Engineer: What surface does this nanobody cover on its target, an ABM domain-containing protein?

Target: MAEHYASGVWQVKLGNDDEFVERWKEFLQWSRENYPAMVVAKLLRDSGTAGHYISFSEWTDEASRNAWKQQPEFKARIGACVALCEDMRGADYELAATV

Starting nanobody: QVQLQESGGGLVQPGGSLRLSCAASGFDINSYMMYWVRQAPEKGLEWVSTIFTQYDLTYYKDSVKGRFTVSRDNAKNTLYLQMNSLKPEDAAQYYCAKYGDIGFGRGVSDLSSLYRGQGTQVTVSS

Predicted complex (target, then binder):
């Protein structure tokens, strides 16, 4: 049961949406291939605000989530995504409830 | 209370150097994408550099690459902009900045929506 999350809130530069989605997919494909503890990853487009996205990944353990962020490949790949953005913020969460 | 206070501006000759400081309070600079922007008289805001400490990322406007270096001192919650080989076109009021807190449903950001300090003047004399 996944109880740990990593998240991102992204404001993508005008005109960069398609490239951003591709870079994000490549980043998370690499992530899931190398970190089986990442059981789900989603990128959500804000239906009301152009260029605004929210992403989540679900993790089976905190140590694996933390190790993922320490990899040089993580920096390279998240940097390719951030370069397409006006603003970004990452945060970690723990499951509080499910229904 | 969020505050940004820029300092270190001044008058320099072409080719000279200045180090700007940005003291932040009320938030942790490591949690935000932080910006240096500048504004010359009667011009719009111009992006200069970005530092995103959370992921150890830095970005620079092409015209300042190799001449400007952004850095931080986490203990002082302070950003720096080291400006070398200054040119007349670098003369401007310099600001450090960040966007407001973001969450789900945050609106579109642009340079005019940045929260910034009072700025510090950089003058390059011929």

Analyst: It covers a helix bearing target Lys75 and Val82, and the strand from Glu86 to Gly90. Numbering is sequential along each chain. Substituted residues are the binder's, and their contact partners are the target's. Every verdict on binding comes from scoring interfaces in predicted structures, so neither structures nor outcomes are measured.

Engineer: What does p.Gly105Arg + p.Arg106Tyr do in CDR3?

Analyst: Gly105 grazes target Asp46 and His52, and Arg106 grazes Gln11, His52 and Asp87. The ranking hardly moves. The replacements only brush His52 and Thr49, suggesting peripheral positions.

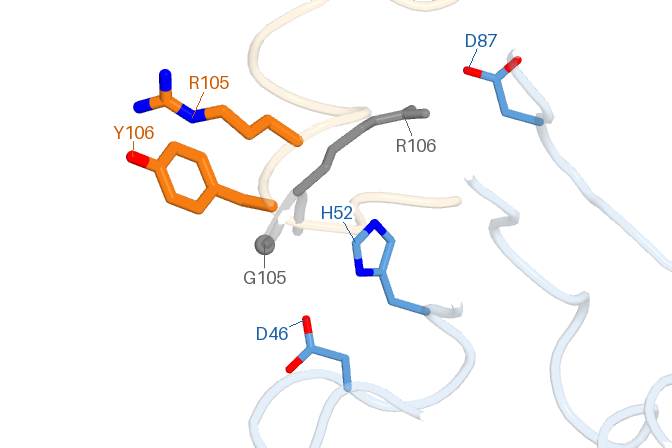
Substitutions p.Gly105Arg + p.Arg106Tyr, old side chains gray and new orange, with target Asp46, His52 and Asp87 blue. Here and below, any dashes link polar atoms that lie close in one sampled model; the text goes by what most predictions agree on, which may be fewer bonds.

Engineer: And p.Ser31Gly + p.Tyr59Asp?

Analyst: Ser31 in CDR1 brushes target Arg89; Tyr59 in CDR2 hydrogen-bonds to Gly79's backbone and rests against Val82 and Ala83. This scores about level. Asp59 loses those contacts, perhaps offset by new ones, including binder Tyr32 bonding to Arg89.

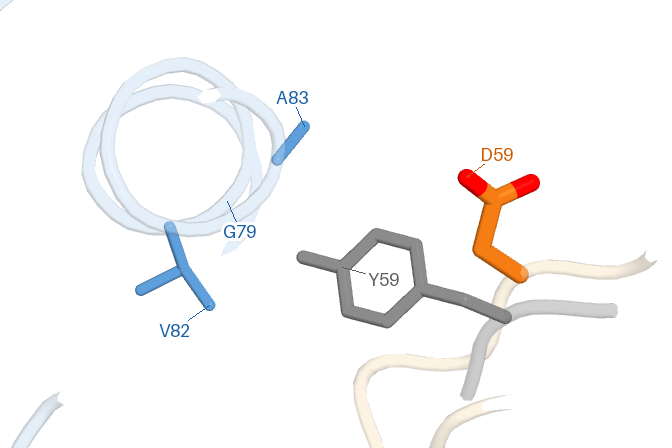
Substitution p.Tyr59Asp with target Gly79, Val82 and Ala83.

Engineer: What about p.Phe52Ile + p.Arg106Leu?

Analyst: Phe52 in CDR2 lies against hydrophobic target Val82 and Met88, while Arg106 makes glancing contacts. The pair ranks lower. No reliable pose emerges to explain why.

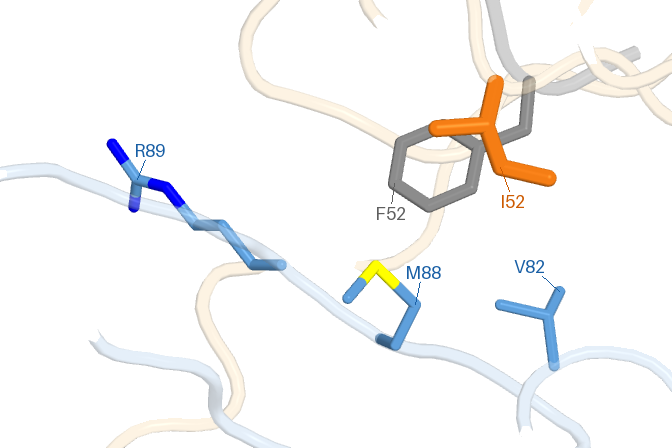
Substitution p.Phe52Ile with target Val82, Met88 and Arg89.

Engineer: And p.Phe52Ile + p.Ile102Leu?

Analyst: Besides Phe52, this replaces a CDR3 residue nestled against target Val9 and Arg89. It is expected to hurt. Ile52 keeps only Val82 and Leu102 has no stable partner, so lost packing at either could be responsible.

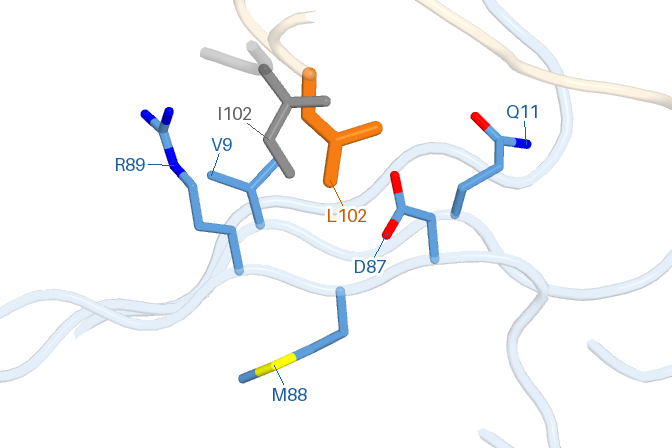
Substitution p.Ile102Leu with target Val9, Gln11 and Arg89.

Engineer: How does p.Phe52Trp + p.Gly105His fare?

Analyst: Phe52 covers Val82 and Met88; Gly105 hardly reaches the target. The predicted loss is large, with no dependable pose. Tryptophan may be too bulky, though its effect isn't isolated.

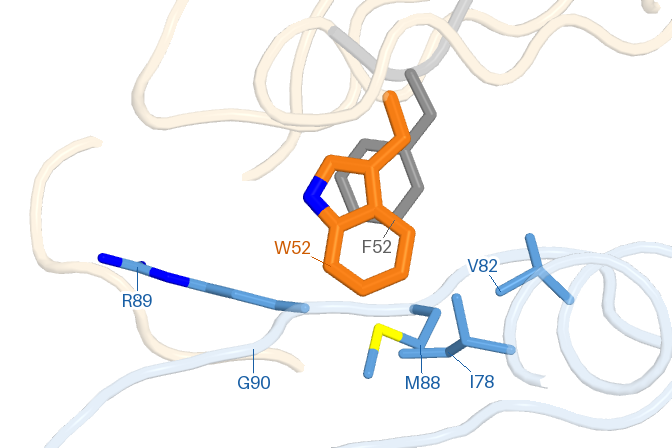
Substitution p.Phe52Trp with target Ile78, Val82 and Met88.

Engineer: And p.Phe52Leu + p.Leu57Phe?

Analyst: Leu57 lies along target Lys75, Gly79 and Val82, sharing that valine with Phe52. This scores far below the running best. The pose is uncertain, but a ring at 57 might crowd the helix.

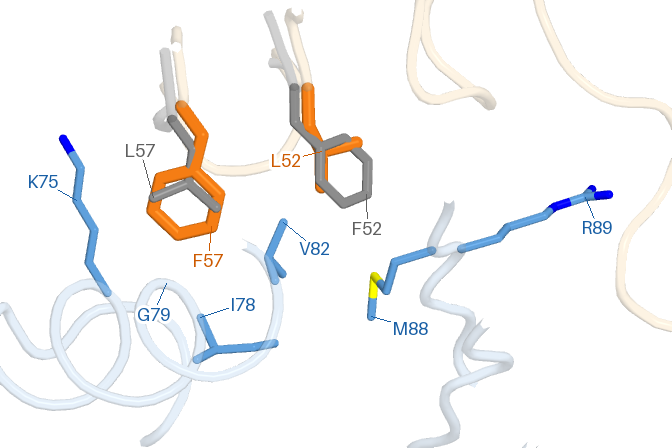
Substitutions p.Phe52Leu + p.Leu57Phe with target Lys75, Gly79, Val82 and Met88.

Engineer: What of p.Ser31Asp + p.Phe52Leu?

Analyst: Ser31 skims target Arg89, and Phe52 meets Val82 and Met88. This ranks higher and becomes the running best. Leu52 keeps both partners, while Asp31 bonds through its backbone to Arg89, whose charge plausibly suits an acid. Leucine can evidently fit, casting suspicion on Phe57 in the previous trial.

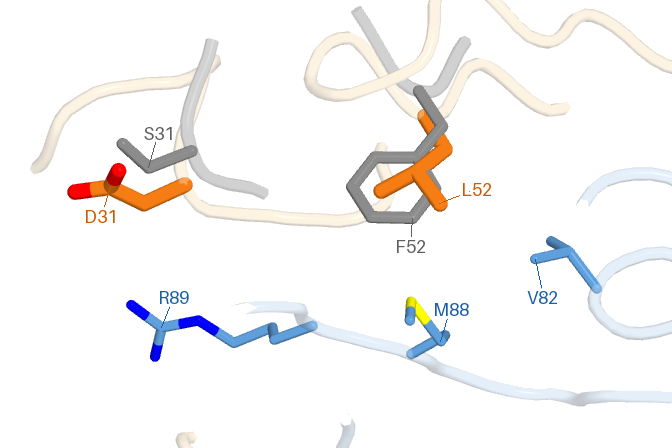
Substitutions p.Ser31Asp + p.Phe52Leu with target Val82, Met88 and Arg89.

Engineer: From there, p.Leu52Ile + p.Tyr59Ile?

Analyst: Leu52 touches target Val82 and Met88; Tyr59 holds Gly79, Val82 and Ala83. The variant ranks far lower, without a trustworthy pose. Every Ile52 variant so far loses, hinting that branching near the backbone fits poorly.

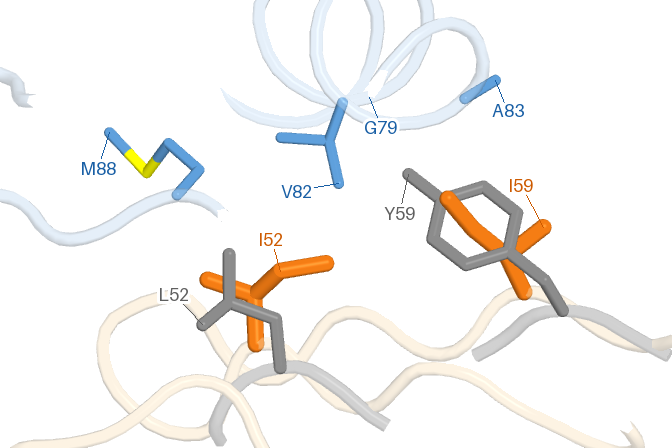
Substitutions p.Leu52Ile + p.Tyr59Ile with target Gly79, Val82, Ala83 and Met88.

Engineer: And p.Asp31Thr + p.Ile102Val?

Analyst: Both original residues contact target Arg89, and Ile102 also meets Val9. The result is roughly a tie. Thr31 only grazes Arg89 and Val102 loses steady contact, but a bond from binder Tyr32 to Arg89 may compensate.

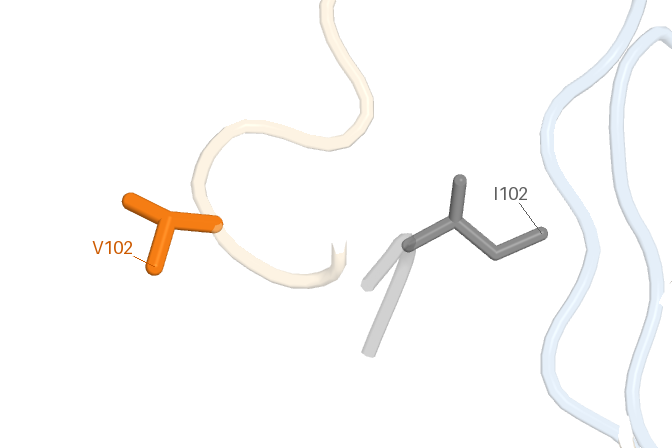
Substitution p.Ile102Val, with the old binder overlaid on the new pose.

Engineer: How about p.Tyr32His + p.Phe104Arg?

Analyst: Tyr32 leans on target Arg89, and Phe104 on target Ile54. This is a predicted gain, and both carry forward. The pose shifts: His32 brushes Asp87 and Met88, and Arg104 brushes Thr49. Binder Met33 gains a backbone bond to Asp87, so the benefit may come from repositioning.

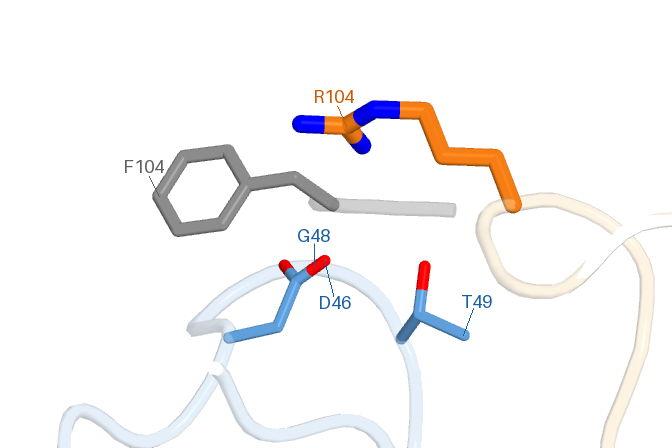
Substitution p.Phe104Arg with target Asp46, Gly48 and Thr49, the old binder overlaid on the new pose.

Engineer: And p.Asp31Glu + p.Met33Arg?

Analyst: Asp31 rests on target Arg89; Met33 sits among Val82, Cys85, Glu86 and Asp87. The pair is expected to hurt badly. No pose is convincing, though arginine's charge may suit this partly hydrophobic spot poorly.

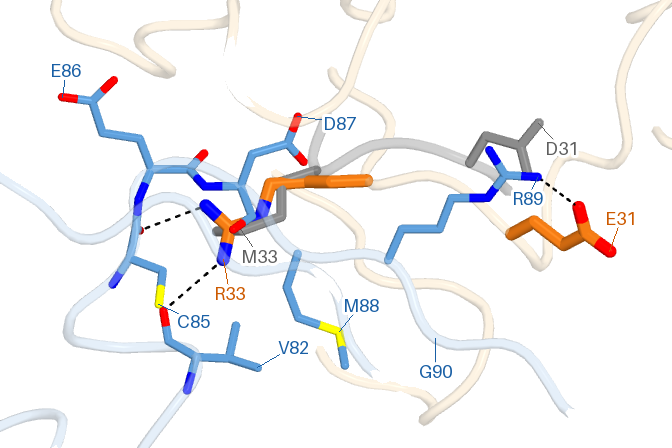
Substitutions p.Asp31Glu + p.Met33Arg with target Val82, Cys85, Asp87 and Arg89.

Engineer: What does p.Gln54Tyr + p.Arg104Tyr give?

Analyst: Gln54 hydrogen-bonds to target Gly90's backbone, and Arg104 skims Thr49. It scores below the running best. Tyr104 grazes Gln11, while Tyr54 touches Gly90 without the bond, a possible cause.

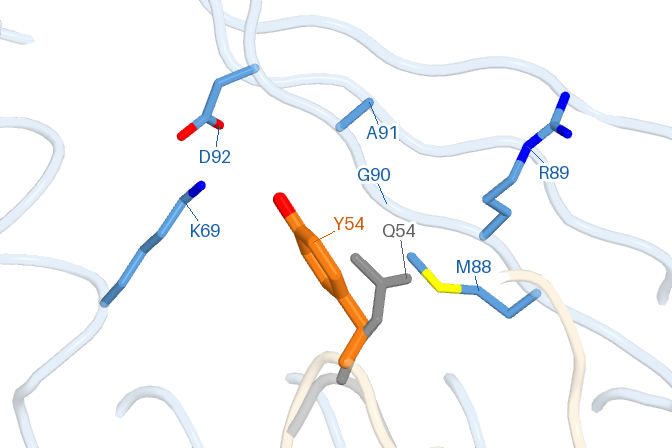
Substitution p.Gln54Tyr with target Arg89, Gly90 and Ala91.

Engineer: And p.Thr53Ser + p.Arg106Lys?

Analyst: Thr53 has no stable partner; Arg106 brushes target Gln11, Thr49, Ala50 and Glu86. The pair is expected to help and joins the running best. Ser53 still lacks a partner and Lys106 merely skims Gln11 and Ala50, so contacts don't explain the gain.

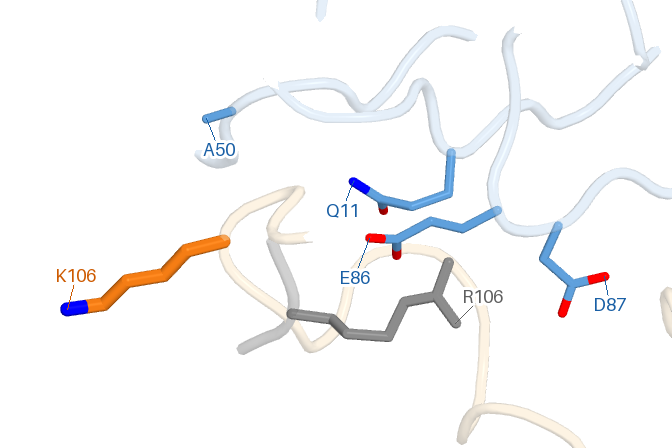
Substitution p.Arg106Lys with target Gln11, Ala50 and Glu86.

Engineer: What about p.Leu52Pro + p.Gly100Glu?

Analyst: Leu52 spans target Val82 and Met88, and Gly100 grazes Asp87. A large predicted loss follows. Pro52 keeps only Val82, and Glu100 finds no lasting contact. Proline may distort CDR2, or the acidic strand may repel glutamate.

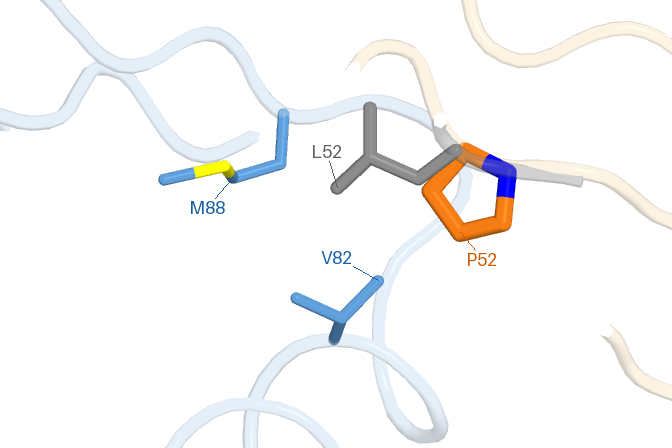
Substitution p.Leu52Pro with target Val82 and Met88.

Engineer: And p.Tyr35His + p.Leu57Glu?

Analyst: Tyr35 bonds to target Glu86's backbone; Leu57 lines the helix. This ranks far lower, with no credible pose. Histidine may fall short of that bond, and glutamate may replace nonpolar packing poorly.

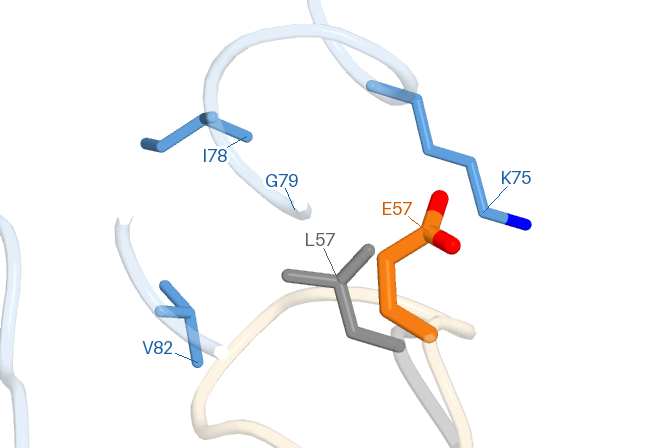
Substitution p.Leu57Glu overlaid on the earlier pose, with target Lys75, Gly79 and Val82.

Engineer: How does p.His32Tyr + p.Ser109Gly compare?

Analyst: His32 now hydrogen-bonds to target Asp87, and Ser109 to Glu86 through backbone and side chain. The variant scores below the running best. Tyr32 only brushes Arg89 and Gly109 keeps just the backbone bond, so either lost bond could matter.

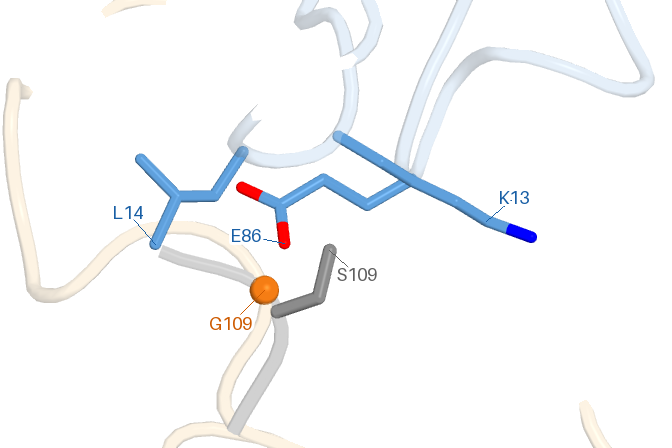
Substitution p.Ser109Gly with target Lys13, Leu14 and Glu86.

Engineer: And p.Leu52Gly + p.Gly107Ala?

Analyst: Leu52 covers target Val82 and Met88; Gly107 bonds backbone to backbone with Leu14. It is a predicted loss. Gly52 gives up the packing and Ala107 makes only light contacts, and either might account for it.

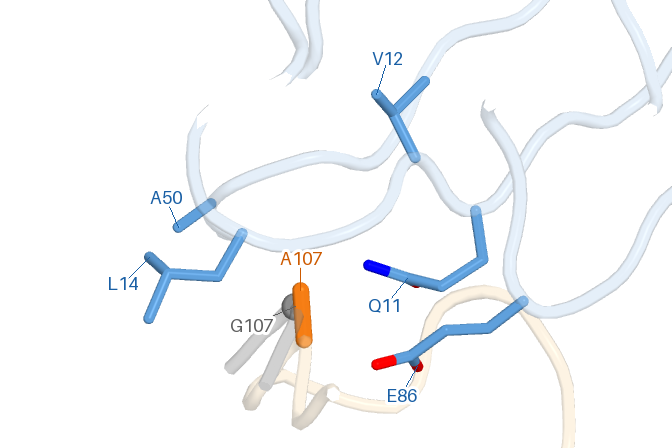
Substitution p.Gly107Ala with target Gln11, Val12 and Leu14.

Engineer: What of p.Met33Lys + p.Gly100Asn?

Analyst: Met33 fits against target Val82 and Cys85 through Asp87, and Gly100 skims Asp87. This ranks lower. Asn100 has no steady partner. Lys33 bonds to the Val82 and Cys85 backbones but approaches target Lys13, so repulsion may outweigh those bonds.

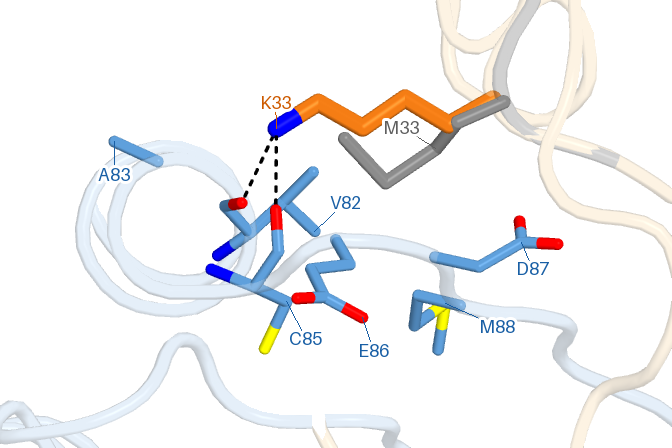
Substitution p.Met33Lys with target Val82, Cys85, Glu86 and Asp87.

Engineer: Which design ranks highest overall?

Analyst: The one carrying p.Ser31Asp + p.Tyr32His + p.Phe52Leu + p.Thr53Ser + p.Phe104Arg + p.Arg106Lys. It scores far above the start, with a confidently predicted interface.

Its sequence: QVQLQESGGGLVQPGGSLRLSCAASGFDINDHMMYWVRQAPEKGLEWVSTILSQYDLTYYKDSVKGRFTVSRDNAKNTLYLQMNSLKPEDAAQYYCAKYGDIGRGKGVSDLSSLYRGQGTQVTVSS

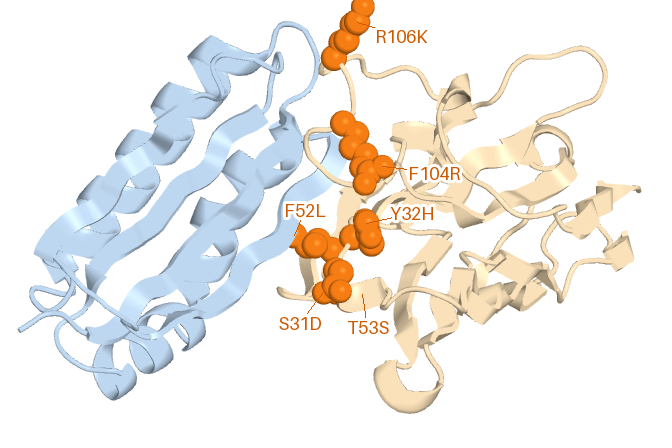
The final complex, target pale blue and binder pale orange, with side chains differing from the start as orange spheres.

Engineer: So what does this target want from a binder?

Analyst: The predictions favor nonpolar packing around target Val82 and Met88 and along the helix, supplied by binder Met33, Leu52, Tyr55 and Leu57. They also favor polar partners along the strand: binder Asp31 forms a salt bridge with Arg89, His32 bonds to Asp87, Tyr35 and Ser109 to Glu86, and Gln54 to Gly90. Glycine at binder 107 allows a backbone bond to target Leu14.

Substitutions come in pairs, so individual blame remains an inference. Still, the predictions argue against positive charge at binder 33, phenylalanine or glutamate at 57, larger residues in place of Gly100, and isoleucine, tryptophan, proline or glycine at 52.